Designing an antibody Fv against a DUF4440 domain-containing protein

The starting design is an antibody Fv that sits against the strands and an adjoining loop of a DUF4440 domain-containing protein from Alphaproteobacteria. All structures and outcomes here are computed predictions that have not been checked by experiment.

Target sequence: MSEHQESIDAAMAILDDFMRSLNASDEAGVNQSFNFPHVRFTGGGDVKIFPEPGDYHLSYFRERTEADGWRRSDWDRREVIHAGPNKVHFDTQFSRYRADGSVIGSYTSIYIVTCLDGKWGIQARSSYAL

Starting design: VH: EVQLVESGGGLVKPGGSLKLSCAASGFYLSQNRMSWVRQTPEKRLEWVAMINISGDEKYYPDSVKGRFTISRDNAKNTLYLQMSSLRSEDTAMYYCARNAPIVRKSYWGQGTLVTVSA VL: DIQMTQSPASQSASLGESVTITCLASQTIDNYLAWYQQKPGKSPQLLIYAASNLADGVPSRFSGSGSGTKFSFKISSLQAEDFVSYYCQQFYMSVRTFGGGTKLEIK

Computed backbone of the complex, before any changes:
Amino acid sequence: MSEHQESIDAAMAILDDFMRSLNASDEAGVNQSFNFPHVRFTGGGDVKIFPEPGDYHLSYFRERTEADGWRRSDWDRREVIHAGPNKVHFDTQFSRYRADGSVIGSYTSIYIVTCLDGKWGIQARSSYAL
Amino acid sequence: EVQLVESGGGLVKPGGSLKLSCAASGFYLSQNRMSWVRQTPEKRLEWVAMINISGDEKYYPDSVKGRFTISRDNAKNTLYLQMSSLRSEDTAMYYCARNAPIVRKSYWGQGTLVTVSA
Amino acid sequence: DIQMTQSPASQSASLGESVTITCLASQTIDNYLAWYQQKPGKSPQLLIYAASNLADGVPSRFSGSGSGTKFSFKISSLQAEDFVSYYCQQFYMSVRTFGGGTKLEIK
């Protein structure tokens, strides 16, 4: 049994919610899986900041993935680096897939999931994906 | 120190069934997509099953689809392969493995032998 | 399924020589190819991932190259422990496939 297992379980569920919402094109679900301000360090070196709930739009994702034929994403690996009562750091890998099951790309990332006022959400991510 | 330990192999007659287990220590199966890979007596490596982290996607090659089922029990940190309608060509050493497209380390067990003969 | 054609099936060489092993994919797999080493009685061990990147702890005498459909794996300055078997595997499609293997034997 890992120390802070309740935090780890909650954070894992948030990562599942994010992926499910993204795959379903559920913009409200994606925003709900985040804590705000939400920060993404992109693979291209940009820092994207979403200050308020509702600021994330799925068009940002589709603009990056449309030409590649994206159909769904999935987690390959989600390893806990550090866990505390209100924060979990993950070393992750996820992959993007086309409708025929071929891989578009596979990306390592750091995900930071926080609990703010009793709500778990992804607060920040640093990704090698554009 | 990551370990994957397969068990449940043995001698079985054609048409029979067998369930393999893979006990993991040093890492969590719930954090990784996992695979079963077999090596035939001719030393050919064949991937035979994969399960994603959420468990809602399972993948099989046509050679075993409908006969093999991958599953896992996160509470026991154990991966399973249920094999049915076994054939002589299923004779192989069966490995469980962490399966990911870009990884810096691989995790493979030492295997469990399945022999299918009359 | 993506067919992986690995050649040669066997290769003899002397200590200190270099060898090259090839895998051909039946369709593009971009750079989603891995190379494994397998010692007798042991499970496969990862050497190269994403066509060209060394796995952790792998000596620099091992290298990989290629993209698309043609991939090469090279061992420079062969050492005694290198005379074992090698396999490629594609990770491009959900249905993973391996090359047929190459057994490297000391002359």

Residues are numbered sequentially along each chain, not by an antibody numbering scheme. The heavy chain faces the target's charged strand from D74 to E79. Heavy-chain R33 forms salt bridges with target D74 and D76, heavy-chain I53 lies across target W75 to R78, and heavy-chain R98 pairs with target E79. Light-chain Y92, M93 and S94 follow the target loop from G101 to V103. Each design is made from, and compared with, the current lead, which is at first the starting design.

How would you characterise the binding outcome of heavy-chain P101->Y?

Result: Predicted binding is impaired, and the mutation is dropped. This CDR-H3 proline grazes target D76, Q93, S95 and S106, while the larger tyrosine only brushes Q93 and S106. Proline restricts the backbone, so replacing it may unsettle the loop with little in return.

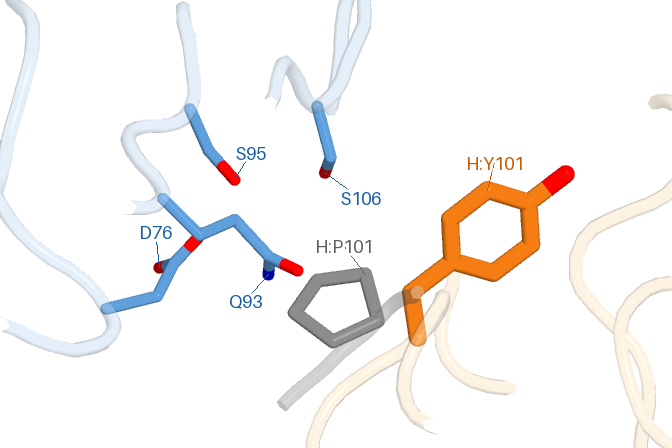
Heavy-chain P101->Y, with the old side chain in gray, the new one in orange, and target D76, Q93, S95 and S106 in blue. These views use one predicted model apiece and draw its polar contacts as dashes; a bond that most other predictions lack is treated as absent in the text.

Should heavy-chain P101->K go into the affinity-maturation round?

Result: No; it is predicted to undermine binding severely. The proline rests lightly near target D76 and Q93, but the lysine design cannot be placed reliably, so no new contacts explain the result. A nearby acid is apparently not enough to justify a long, flexible, positive side chain here.

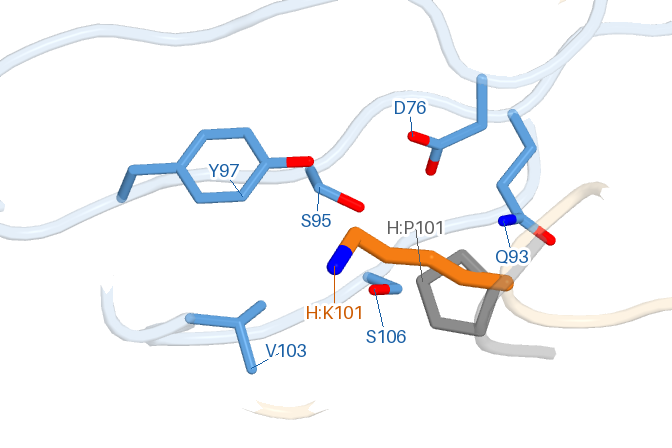
Heavy-chain P101->K beside target D76, Q93, S95, Y97, V103 and S106.

Can you tell whether light-chain Y92->P/S94->T damages the interface?

Result: Yes, predicted binding suffers greatly, and the pair is set aside. In CDR-L3, Y92 hydrogen-bonds to target R98 and pairs its backbone with that of target V103, while S94 bonds to the backbone of target G101. The mutant has no dependable modelled arrangement. Proline lacks a backbone NH and could disrupt the pairing, but this design alone cannot separate the mutations.

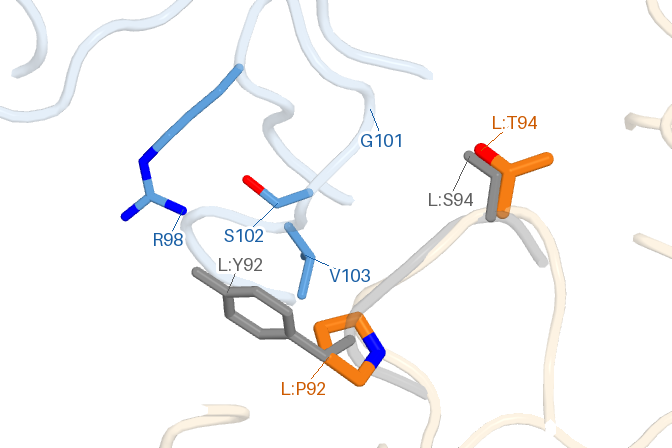
Light-chain Y92->P/S94->T, laid onto the earlier design's pose, with target R98, G101, S102 and V103.

May I ask whether light-chain Y92->N is bad news for binding?

Result: Yes, the prediction is very bad news, so tyrosine stays. It lies along target S102 and V103, whereas with asparagine the antibody's position becomes uncertain. The short polar side chain may cover this loop poorly or favor a different backbone shape.

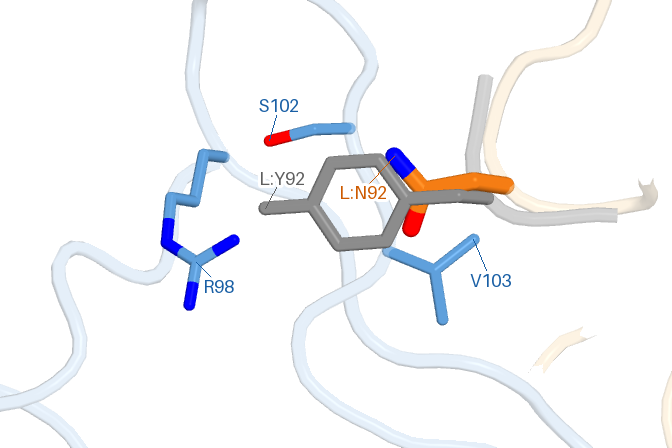
Light-chain Y92->N near target R98, S102 and V103.

Is heavy-chain N52->I a neutral change as far as binding goes?

Result: No, it is predicted to be highly detrimental and is discarded. N52 in CDR-H2 sits against target D74 and hydrogen-bonds to it. No trustworthy complex emerges for isoleucine, but its side chain cannot make that bond and would plausibly leave a hydrocarbon pressed against the carboxylate.

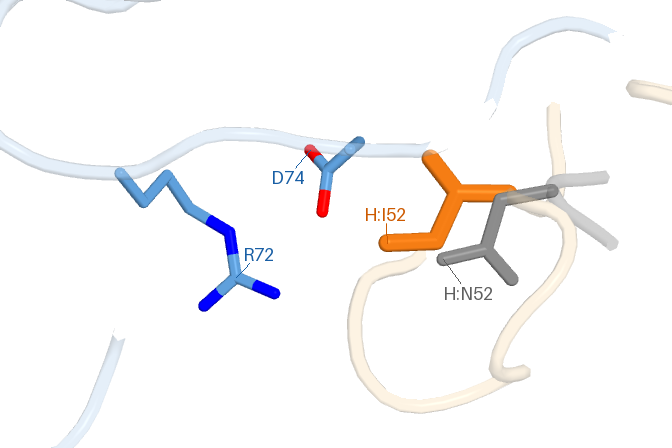
Heavy-chain N52->I with target R72 and D74.

Claim: heavy-chain R33->Y/I102->V binds better than the current lead. Agree or disagree?

Result: Disagree; it is predicted to bind far worse, and neither mutation is kept. R33 in CDR-H1 bridges target D74 and D76 and hydrogen-bonds to target Y97, while I102 in CDR-H3 touches target S106. The new contacts cannot be assigned with confidence. Removing the positive charge from an acidic patch is the likelier cause, although neither mutation is tested alone.

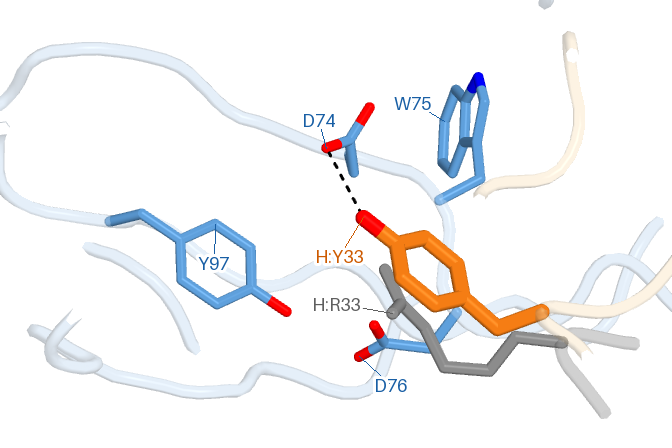
Heavy-chain R33->Y with target D74, W75, D76 and Y97.

What is the binding outcome of light-chain Y92->K?

Result: Predicted binding is about unchanged, and the current lead stands. Lysine gives up tyrosine's hydrogen bond to target R98 and brings a like charge near it. However, it keeps the backbone pairing with target V103 and adds a hydrogen bond to that backbone, while heavy-chain D56 gains a salt bridge to target R72. Given the asparagine result, a long side chain may matter more here than an aromatic ring.

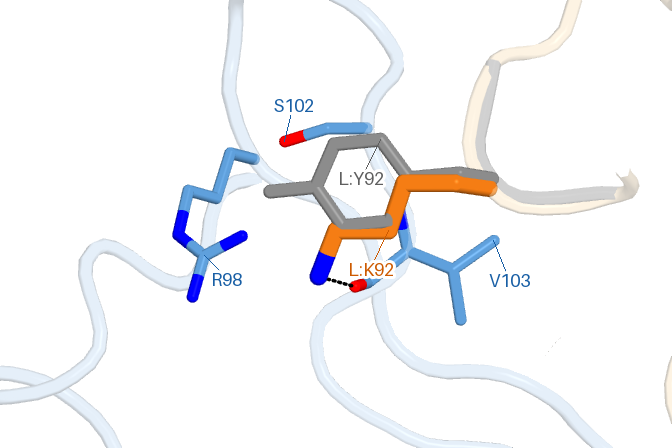
Light-chain Y92->K beside target R98, S102 and V103.

Does heavy-chain Q31->A belong in the affinity-maturation round?

Result: It is optional; modelled binding seems unaffected, and glutamine is retained. Q31 in CDR-H1 leans on target M12 and R78 and makes a backbone-to-backbone hydrogen bond with R78. Alanine loses the packing but keeps the bond, suggesting that the side chain contributes little.

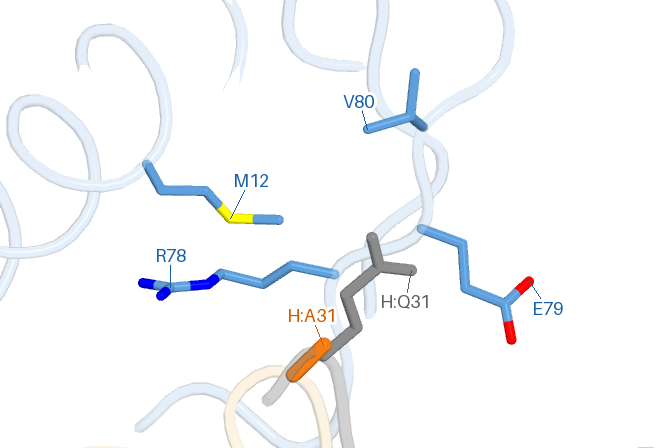
Heavy-chain Q31->A with target M12, R78, E79 and V80.

Would you be able to tell me whether heavy-chain Q31->P damages the interface?

Result: Yes, binding is expected to suffer badly, and the mutation is rejected. This design finds no convincing position on the target. Glutamine and alanine both allow the backbone bond to target R78, so proline probably disturbs the local geometry that this bond needs.

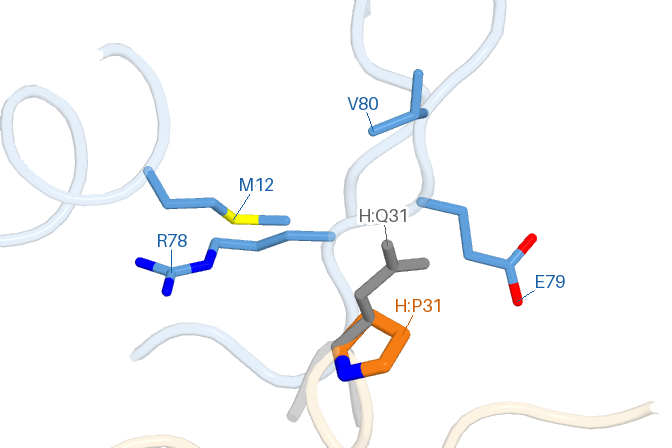
Heavy-chain Q31->P near target M12, R78, E79 and V80.

If you don't mind my asking, is light-chain S94->T on its own bad news for binding?

Result: No, the prediction is good news, and this design becomes the current lead. Threonine keeps serine's hydrogen bond to the backbone of target G101 and adds a backbone-to-backbone bond there. Heavy-chain P101 also settles against target D76. The branched side chain may steady CDR-L3 while preserving the hydroxyl. This points to proline as the trouble in light-chain Y92->P/S94->T.

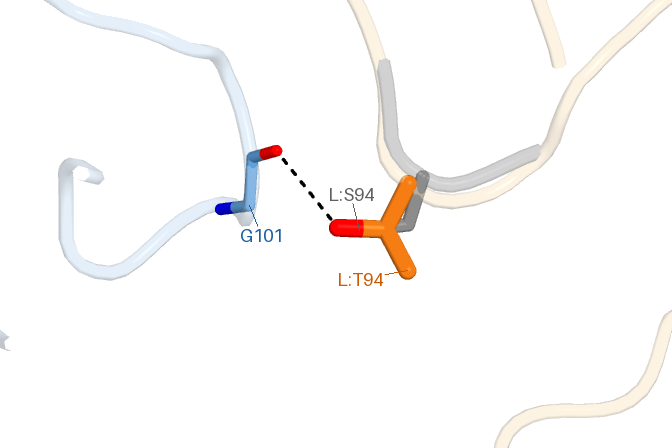
Light-chain S94->T beside target G101.

Is heavy-chain I53->D neutral for binding?

Result: No, it is computed to be strongly detrimental and is dropped. In CDR-H2, isoleucine spans target W75, D76, R77 and R78. Aspartate forms a salt bridge with R78 but stays packed only against W75, and heavy-chain R33 loses its bond to target Y97. The salt bridge probably cannot repay the lost packing and the cost of partly burying a charge.

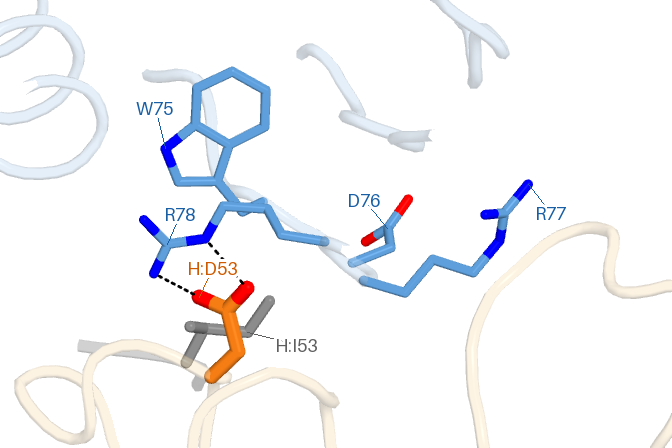
Heavy-chain I53->D with target W75, D76, R77 and R78.

Claim: heavy-chain I102->L makes a better binder than the current lead. Agree or disagree?

Result: Disagree; predicted binding is about equal, so leucine is not adopted. Both isomers rest against target S106, and a backbone hydrogen bond to target Q93 shifts from heavy-chain position 102 to P101. These similar nonpolar side chains seem interchangeable here.

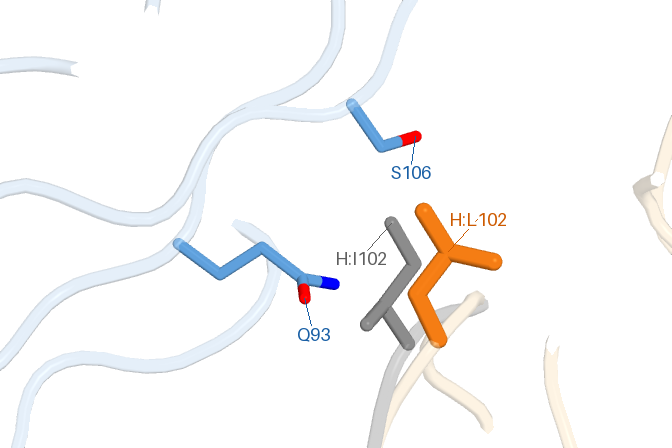
Heavy-chain I102->L near target Q93 and S106.

How would you describe the binding outcome of heavy-chain I53->P?

Result: Predicted binding improves, and the mutation joins light-chain S94->T in the current lead. Proline lets go of target R77 but still lies against W75, D76 and R78. New hydrogen bonds link the heavy-chain S30 backbone to target R78, heavy-chain S54 to target D16, and light-chain Y32 to target S106. The ring may preserve nonpolar contact while holding CDR-H2 in a favorable shape.

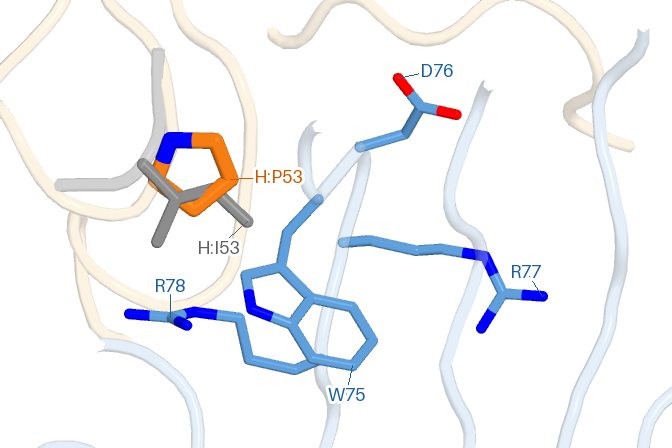
Heavy-chain I53->P beside target W75, D76, R77 and R78.

Should heavy-chain E57->Y go forward into affinity maturation?

Result: No; it appears to weaken modelled binding sharply. E57 in CDR-H2 both touches target R72 and forms a salt bridge with it, whereas tyrosine only touches it. The bonds from heavy-chain S54 to target D16 and from light-chain Y32 to the target S106 side chain also vanish, though CDR-H1 gains others. A negative charge near R72 may help align the wider interface.

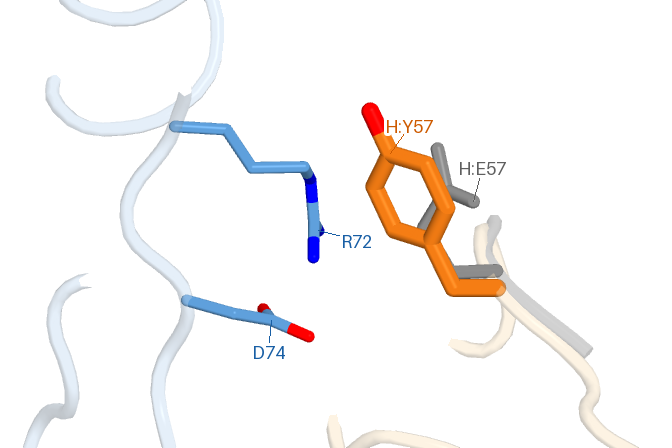
Heavy-chain E57->Y with target R72 and D74.

Could you tell me whether heavy-chain A100->V/I102->F harms the interface?

Result: No, it is predicted to benefit binding, and both mutations enter the current lead. In CDR-H3, alanine only skims target D76 and Q93, while valine fits against D76 and R77. Phenylalanine lies on target S106, and the backbone bond to target Q93 passes from heavy-chain position 102 to P101. Heavy-chain R33 gains a bond to the target W75 backbone but loses its Y97 bond and D76 packing. The larger side chains probably fill space better, though neither can be credited separately.

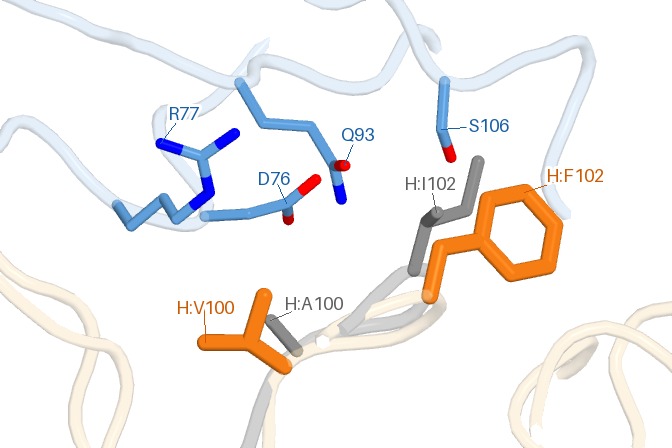
Heavy-chain A100->V/I102->F with target D76, R77, Q93 and S106.

May I ask whether heavy-chain P101->T is bad news for the binder?

Result: Yes, it is bad news for predicted binding, and proline stays. Threonine preserves the backbone bond to target Q93 but loses proline's close contact with target D76. Light-chain T94 also gives up its side-chain bond to target G101 while gaining contact with Y97. As with tyrosine and lysine, losing the compact, rigid ring seems costly.

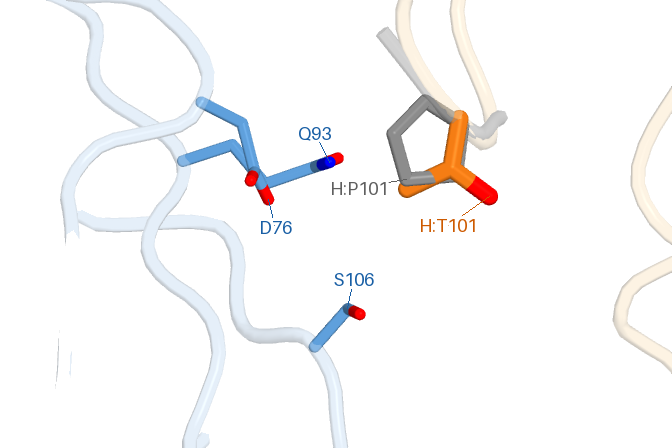
Heavy-chain P101->T near target D76, Q93 and S106.

As far as binding goes, is heavy-chain V100->I a neutral change?

Result: Yes, it is predicted to be roughly neutral, and valine remains. Isoleucine keeps valine's contact with target D76 but not with R77. Heavy-chain R33 gains packing against D76 as heavy-chain P101 loses it, so the extra carbon seems merely to redistribute contacts.

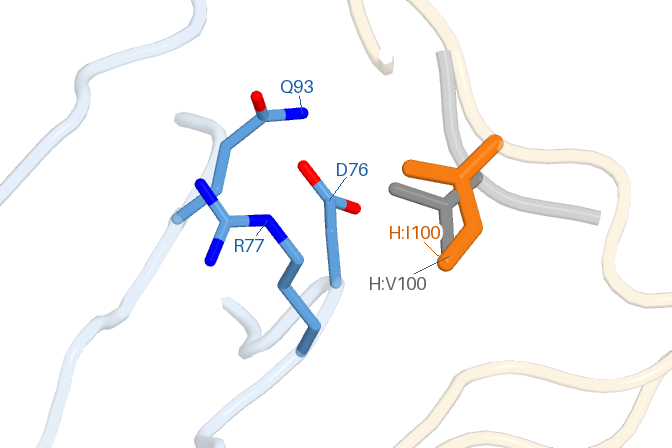
Heavy-chain V100->I with target D76, R77 and Q93.

The best design overall carries heavy-chain I53->P/A100->V/I102->F and light-chain S94->T. It is predicted to bind far better than the starting design, and its interface is modelled with confidence.

Final design: VH: EVQLVESGGGLVKPGGSLKLSCAASGFYLSQNRMSWVRQTPEKRLEWVAMINPSGDEKYYPDSVKGRFTISRDNAKNTLYLQMSSLRSEDTAMYYCARNVPFVRKSYWGQGTLVTVSA VL: DIQMTQSPASQSASLGESVTITCLASQTIDNYLAWYQQKPGKSPQLLIYAASNLADGVPSRFSGSGSGTKFSFKISSLQAEDFVSYYCQQFYMTVRTFGGGTKLEIK

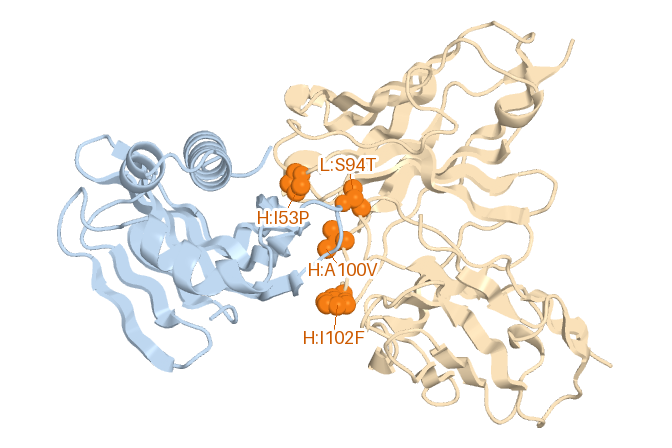
The whole final complex, with the target in pale blue, the binder in pale orange, and side chains that differ from the start as orange spheres.

Along the target's charged strand, the predictions favor complementary partners: heavy-chain R33 for target D74 and D76, a hydrogen-bonding heavy-chain N52 for D74, and an acidic heavy-chain E57 near target R72, although that last salt bridge is absent from the final model. They also favor nonpolar packing, with proline at heavy-chain 53 and 101, and valine or isoleucine at 100 together with phenylalanine at 102. Heavy-chain 31 seems to need mainly its backbone bond to target R78. At the target's G101 to V103 loop, the preference is for a long side chain, tyrosine or lysine, at light-chain 92 and threonine at 94.

The predictions argue against removing the polar partners of target R72, D74 and D76, placing aspartate at heavy-chain 53, replacing heavy-chain P101, or shortening light-chain 92 to asparagine. Proline is favored where its ring lies against the strand, but is best avoided at heavy-chain 31 and probably light-chain 92, where the binder's backbone pairs with the target's.